User: The target is 50S ribosomal protein L17: MRHRKNFYKLKRKRSHRKCLLSNLAYNLIKYKIIRTTLIKAKSLRQYLEPILTKSKINTINNIRLVLKYLKNKVIINYLFNKIGPIIKKRNGGYLRIIKTNNRIGDNSKMALIMFVDKIL
The starting nanobody, numbered sequentially along its chain, is: QVQLVESGGGVVQPGRSLRLSCAASGFGLLIVWMGWYRQAPGKQRELVASINIISGSINYADSVKGRFTISRDNSKNTMYLQMNSLKPEDTAVYYCATRVFPDYEYRPEWHWGQGTQVTVSS

In silico complex, binder last:
């Protein structure tokens, strides 16, 4: 009940935003670096950082929690088995954003978002 | 549109040196990673050395640390692999590889050279 009231105006925005961020997170985990608008990169970092913290400890409970956000078992398995161990010593700050040239046409500010640790 | 041209391979005796070159060309590219892979007969392709263009970080396979040096000439878009103290187990086809973002694609693409043979034998 409280969550419905707090998000009533933003329910469509939140649902659309979550779908967008889930897709961006999937691609970032798959490719380890993606290029998107600066605003989307900042939003993705906020979305994905808590998920990455959970990925450091491979438990059924953490996998179940992460599943709510990523929704793809293959990429979640990759996250816990490959990415989690690499980032394990960090406490936040797993992702870096670097501005790039603006997009031609609409002049949108673009950025690369990537893992700080070398997963490549 | 990206073209990678490798050079510098050949047949050498153990203990000798070779220098591989990889020249990259193309329009409208954001190159974010360059590296060398090798593939020996009957084995999977393995990473030898790489440069993260964004961070400047360099990585080497354990088997080549201290013997191989990767470097880059930014002005010529050319990457080099100096291979010293070559051993028979270094025999392989060596491939230049890059990760690039084409204009407006948000997914990176891999681009590969055709490979250059390095043979270390007496």
């Amino acid at each position: 009940m409280r969550h419905r009231k707090n998000f009533y105006k933003l329910k469509r925005k939140r649902s659309h935003r979550k779908c967008l961020l889930s897709n961006l997170a999937y691609n970032l985990i798959k490719y380890k670096i993606i290029r998107t608008t600066l605003i989307k990169a900042k939003s993705l970092r906020q979305y994905l950082e808590p998920i990455l913290t959970k990925s450091k400890i491979n438990t059924i409970n953490n996998i179940r929690l992460v599943l709510k956000y990523l929704k793809n078992k293959v990429i979640i398995n990759y996250l816990f088995n490959k990415i989690g161990p690499i980032i394990k010593k960090r406490n936040g700050g797993y992702l870096r954003i670097i501005k790039t040239n603006n997009r031609i046409g609409d002049n949108s500010k673009m950025a690369l978002i990537m893992f700080v640790d070398k997963i490549l | 549109q990206v073209q990678l041209v490798e050079s510098g391979g050949g047949v050498v005796q153990p203990g000798r040196s070779l220098r591989l070159s990889c020249a990259a060309s193309g329009f409208g590219l954001l190159i974010v990673w360059m590296g060398w892979y090798r593939q020996a007969p009957g084995k999977q392709r393995e990473l030898v050395a790489s440069i993260n263009i964004i961070s400047g970080s360099i990585n080497y396979a354990d088997s080549v640390k201290g013997r191989f040096t990767i470097s880059r000439d930014n002005s010529k878009n050319t990457m080099y692999l100096q291979m010293n103290s070559l051993k028979p187990e270094d025999t392989a086809v060596y491939y230049c590889a890059t990760r690039v973002f084409p204009d407006y694609e948000y997914r990176p693409e891999w681009h590969w050279g055709q490979g250059t043979q390095v043979t270390v034998s007496s």

Model: Every structure and effect on binding here is a computer prediction, not a measurement.

User: What does I58A do in the binder's CDR2?

Model: I58A scores about level with the starting design, which remains the reference. The backbone hydrogen bond from I58 to target K118 disappears, and A58 has no stable partner. Binder S57 also stops packing against K118, so these contacts seem to contribute little.

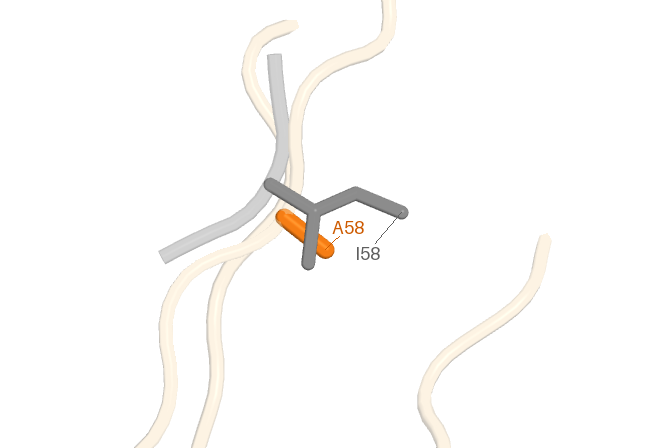
Binder replacement I58A, with the old side chain gray and the new one orange; target residues, blue in close-ups, are too distant to appear here. Only one of the repeated predictions is pictured each time, with dashes for its possible hydrogen bonds; the text counts only contacts that most of the models share.

User: What about D103Y in CDR3?

Model: D103Y is predicted to stabilize the complex, and this mutant becomes the reference. D103 only grazes target R35 and I104, while Y103 grazes R35 alone, and binder S57 loses its packing against target K118. A negative charge gives way to a neutral aromatic ring, but these faint contacts do not explain the gain.

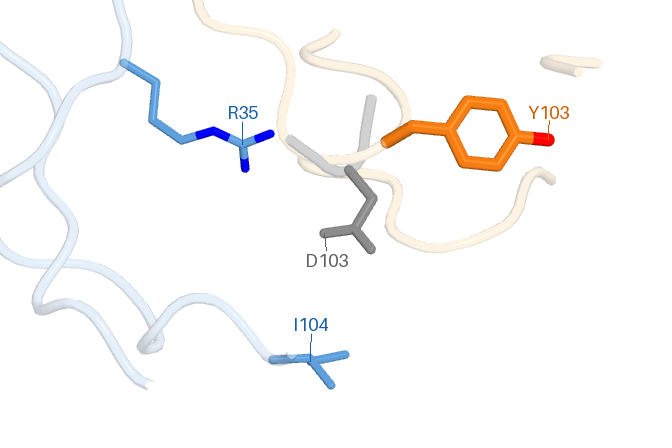
Binder replacement D103Y beside target R35 and I104.

User: With Y103 in place, how does V32I in CDR1 fare?

Model: Predicted affinity is essentially unchanged with V32I, so V32 stays. Valine and isoleucine are both branched hydrophobic residues, and both rest against I33 on a target strand. The extra carbon finds no new partner.

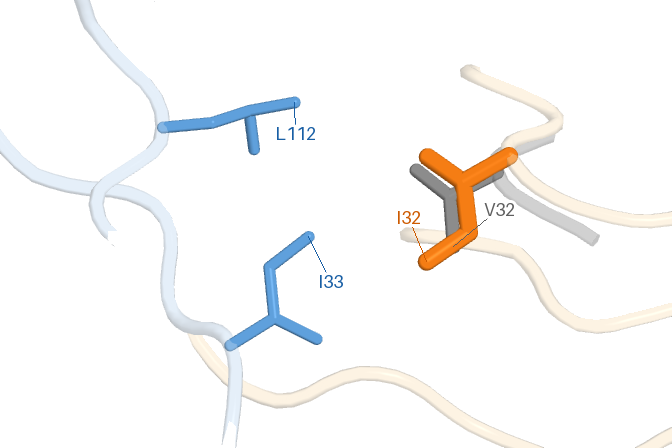
Binder replacement V32I with target I33 and L112.

User: And P108V in CDR3?

Model: P108V scores below the reference and is not kept. Both residues lie against Y31 on a target helix, so the contact alone does not account for the drop. Proline's ring restricts the backbone and may hold the loop in a useful shape, or it may fit the tyrosine more closely than valine does.

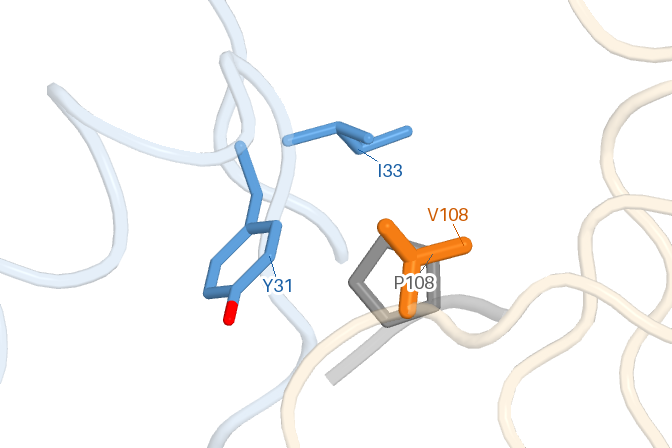
Binder replacement P108V with target Y31 and I33.

User: What happens with I54F in CDR2?

Model: I54F is predicted to destabilize the complex, so I54 remains. Isoleucine sits against target L112 and M114, whereas phenylalanine keeps M114 and trades L112 for I98. All are hydrophobic strand residues, which suggests a problem of shape: a broad, rigid ring may settle less well here than a smaller, branched chain.

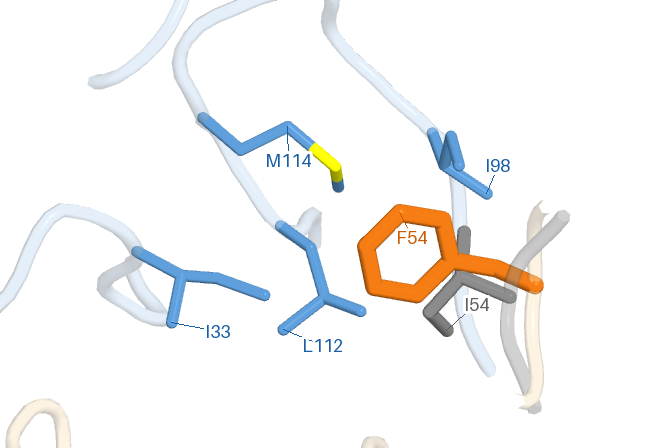
Binder replacement I54F among target I33, I98, L112 and M114.

User: How does Y104W in CDR3 compare?

Model: The Y104W mutant scores on a par with the reference, which keeps Y104. The tyrosine contacts target R35 and I104. Tryptophan retains R35 but meets N102 and R103 of the target loop in place of I104. Either ring can lie along an arginine side chain, and the exchange of loop contacts appears roughly even.

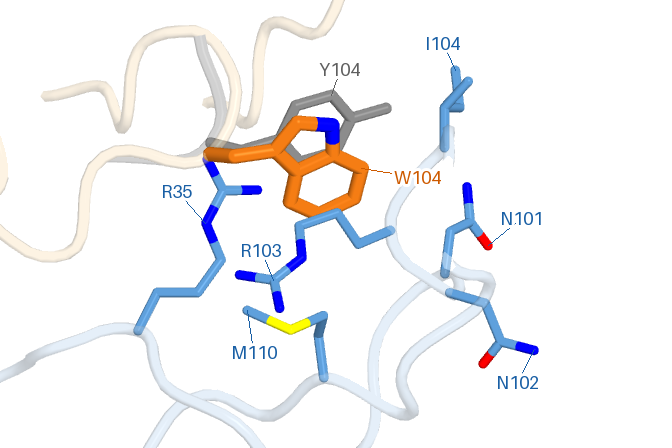
Binder replacement Y104W near target R35, N102, R103 and I104.

User: What does an aromatic ring do at binder position 32, with V32F?

Model: V32F leaves predicted affinity about where it is and is not carried forward. Phenylalanine leans on target I33 as valine does, while binder R99 loses its hydrogen bond to the backbone of target Y31. Together with V32I, this suggests that the position tolerates more hydrophobic bulk without profiting from it.

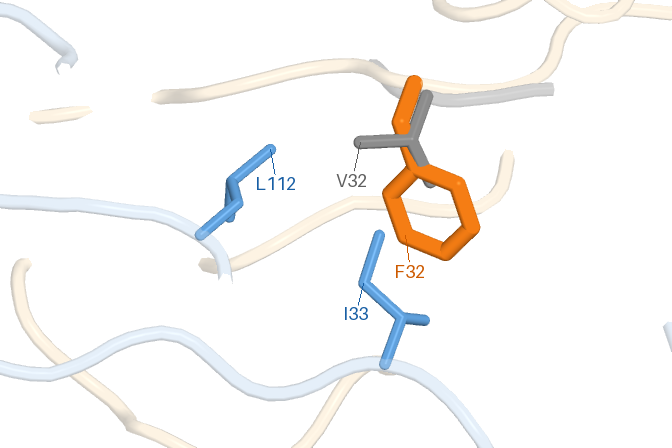
Binder replacement V32F beside target I33 and L112.

User: What is the effect of R99Y in CDR3?

Model: Predicted affinity is higher with R99Y, which joins D103Y in the reference. Arginine hydrogen-bonds to the backbone of target Y31. Tyrosine preserves that bond and adds packing against target I33 and L120. Elsewhere, binder W33 gains contact with target L120, and binder Y106 stops packing against target N27. Tyrosine plausibly suits this spot because it pairs a hydrogen-bonding group with a ring that can cover hydrophobic neighbours.

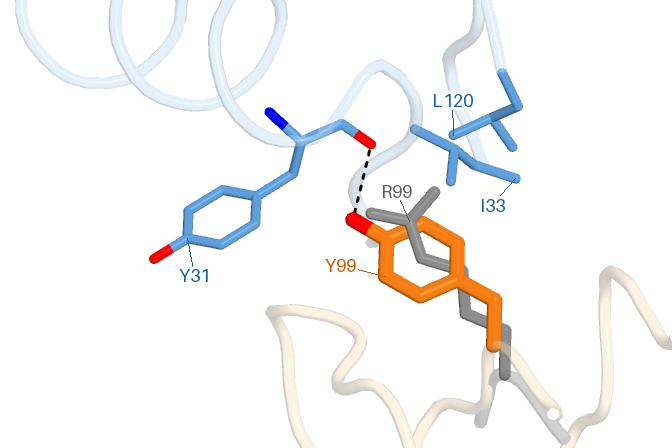
Binder replacement R99Y with target Y31, I33 and L120.

User: On that background, what does F101I in CDR3 do?

Model: F101I scores below the reference, so F101 is retained. The phenyl ring spans target I33, I34, R35 and L112, but isoleucine reaches only R35. Contact with target I104 also passes from binder Y104 to Y103. The likely cost is the lost coverage of the hydrophobic strand surface, which a smaller side chain cannot span even though it is nonpolar.

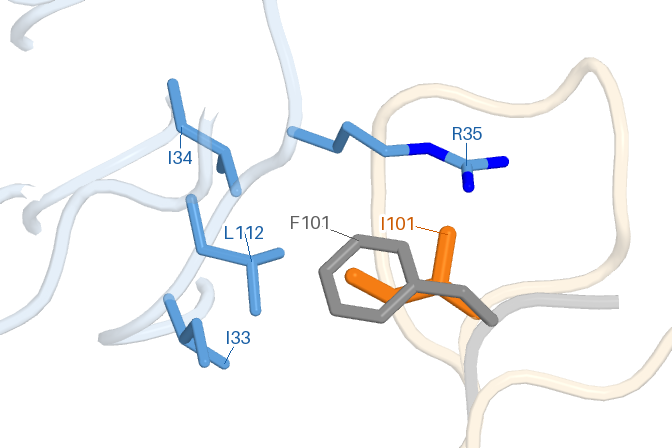
Binder replacement F101I with target I33, I34, R35 and L112.

User: And F101W at the same position?

Model: F101W is predicted to destabilize the complex greatly, and F101 stays. The mutant has no reliably modelled binding arrangement, so its contacts cannot be described. One possibility is that the larger indole does not fit where phenylalanine meets target I33, I34, R35 and L112.

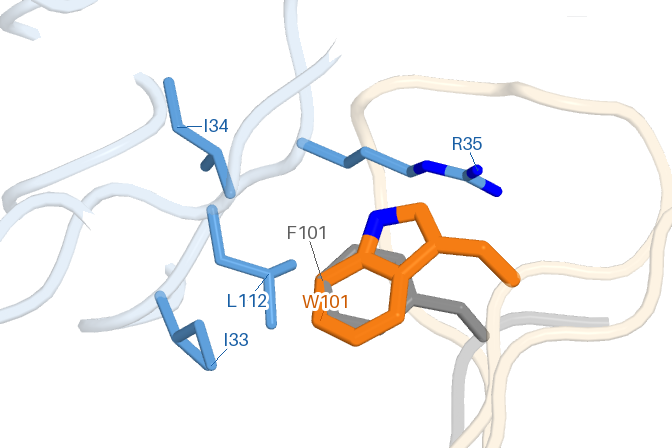
Binder replacement F101W shown with target I33, I34, R35 and L112.

User: How about R107Q in CDR3?

Model: R107Q makes no appreciable difference to predicted affinity, and the reference keeps R107. Arginine and glutamine both rest against target Y31. That contact may rely on the hydrocarbon stretch they share more than on arginine's positive charge.

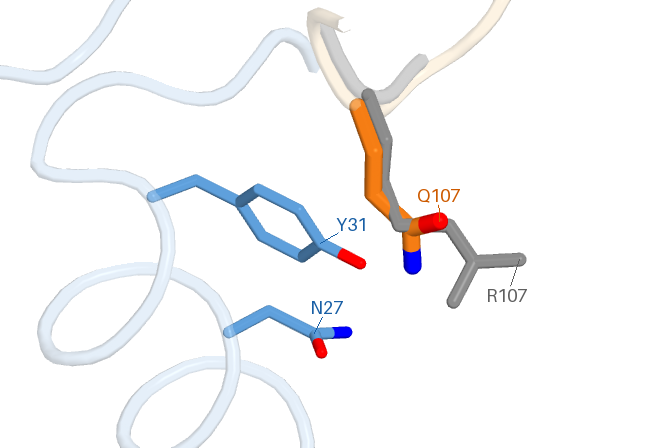
Binder replacement R107Q near target N27 and Y31.

User: What does F101N do to the binder?

Model: Predicted affinity is far lower with F101N, so it is dropped. No dependable placement on the target emerges to compare with phenylalanine's. A small polar amide is presumably a poor cover for target I33, I34 and L112. Since isoleucine and tryptophan also fall short, the site appears to select for size and shape as well as hydrophobicity.

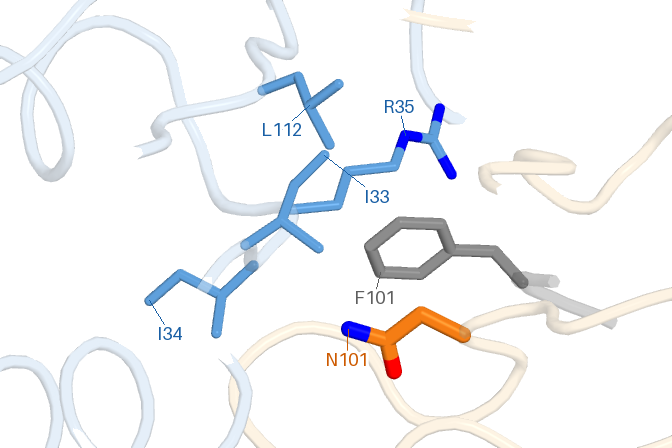
Binder replacement F101N alongside target I33, I34, R35 and L112.

User: What about S57A in CDR2?

Model: S57A scores much like the reference and is not adopted. Serine only brushes target K118, and alanine makes no lasting target contact. The hydroxyl seems dispensable, in line with what I58A suggests about this stretch of the binder.

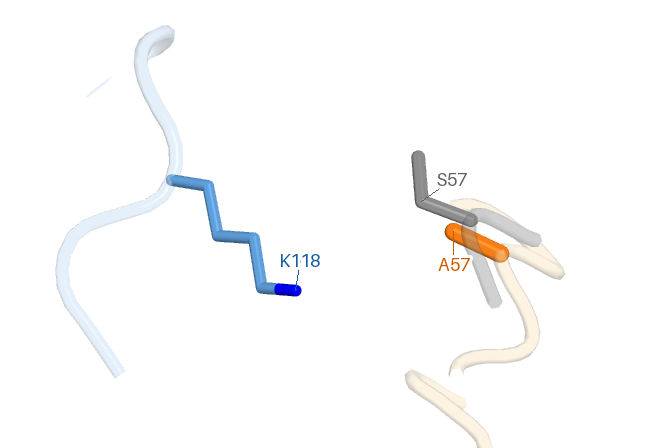
Binder replacement S57A near target K118.

User: How does I54F fare now that the binder carries Y99?

Model: I54F again scores below the reference, which keeps I54. Here isoleucine contacts target M114, while phenylalanine leaves M114 for I98 and L112. The ring loses a different partner in each background, so a poorer overall fit is a likelier explanation than any single missing contact.

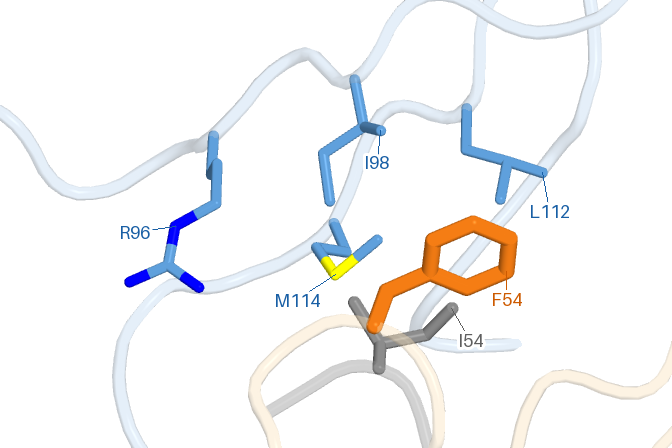
Binder replacement I54F with target R96, I98, L112 and M114.

User: What happens with Y106G in CDR3?

Model: Y106G is predicted to stabilize the complex and enters the reference. Tyrosine's hydrogen bond to target R103 and its packing against M110 are gone, but glycine keeps the backbone-to-backbone hydrogen bond with target R35. The backbones of binder G28 and Y103 gain hydrogen bonds to R35, and binder L30 gains packing against target T100.

In exchange, binder V32 and W33 lose contact with target I33 and L120, respectively, and binder Y99 loses its bond to the target Y31 backbone. Glycine's small size and flexibility may let the loops settle around R35 in a way that outweighs these losses.

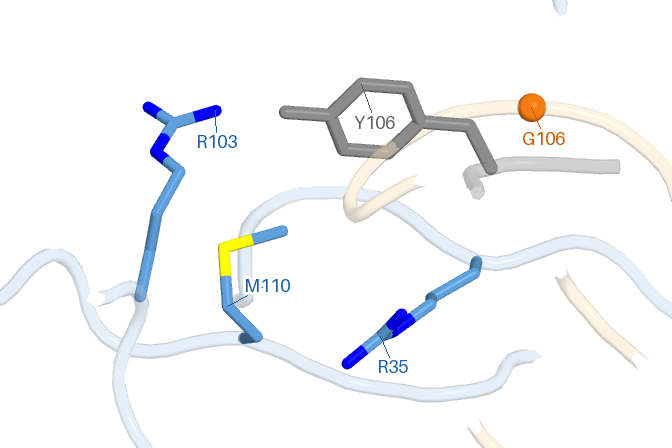
Binder replacement Y106G with target R35, R103 and M110.

User: Which design ranks highest overall?

Model: The mutant combining R99Y, D103Y and Y106G scores far above the start, with moderate confidence in its predicted interface. Its sequence is: QVQLVESGGGVVQPGRSLRLSCAASGFGLLIVWMGWYRQAPGKQRELVASINIISGSINYADSVKGRFTISRDNSKNTMYLQMNSLKPEDTAVYYCATYVFPYYEGRPEWHWGQGTQVTVSS

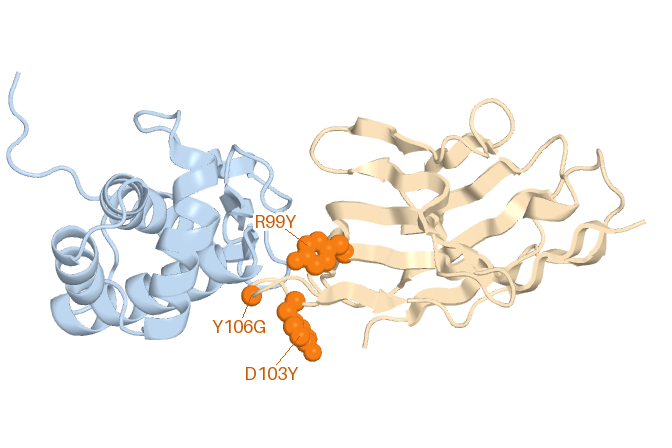
The whole final complex, with the target pale blue, the binder pale orange and the side chains that differ from the start as orange spheres.

User: What does this target want from a binder?

Model: The predictions favor an interface carried mainly by CDR3 around target R35. Binder F101 covers target I33, I34, R35 and L112, while the backbones of binder G28, Y103, Y104 and G106 hydrogen-bond to R35. Binder I54 meets target M114, and binder P108 lies against target Y31 and I33. Binder E105 forms salt bridges with target K40 and R103, and binder L30 packs against target R35, T100 and L112, although no mutant tests either position.

Among the binder side chains compared, the predictions prefer phenylalanine at 101, isoleucine at 54, proline at 108 and glycine at 106. They also favor tyrosine at 99 and 103, though the final contacts do not show what those rings contribute. Positions 32, 57, 58, 104 and 107 tolerate the replacements tried, without gain. The choices to avoid are phenylalanine at 54, valine at 108, isoleucine at 101 and, above all, tryptophan or asparagine at 101.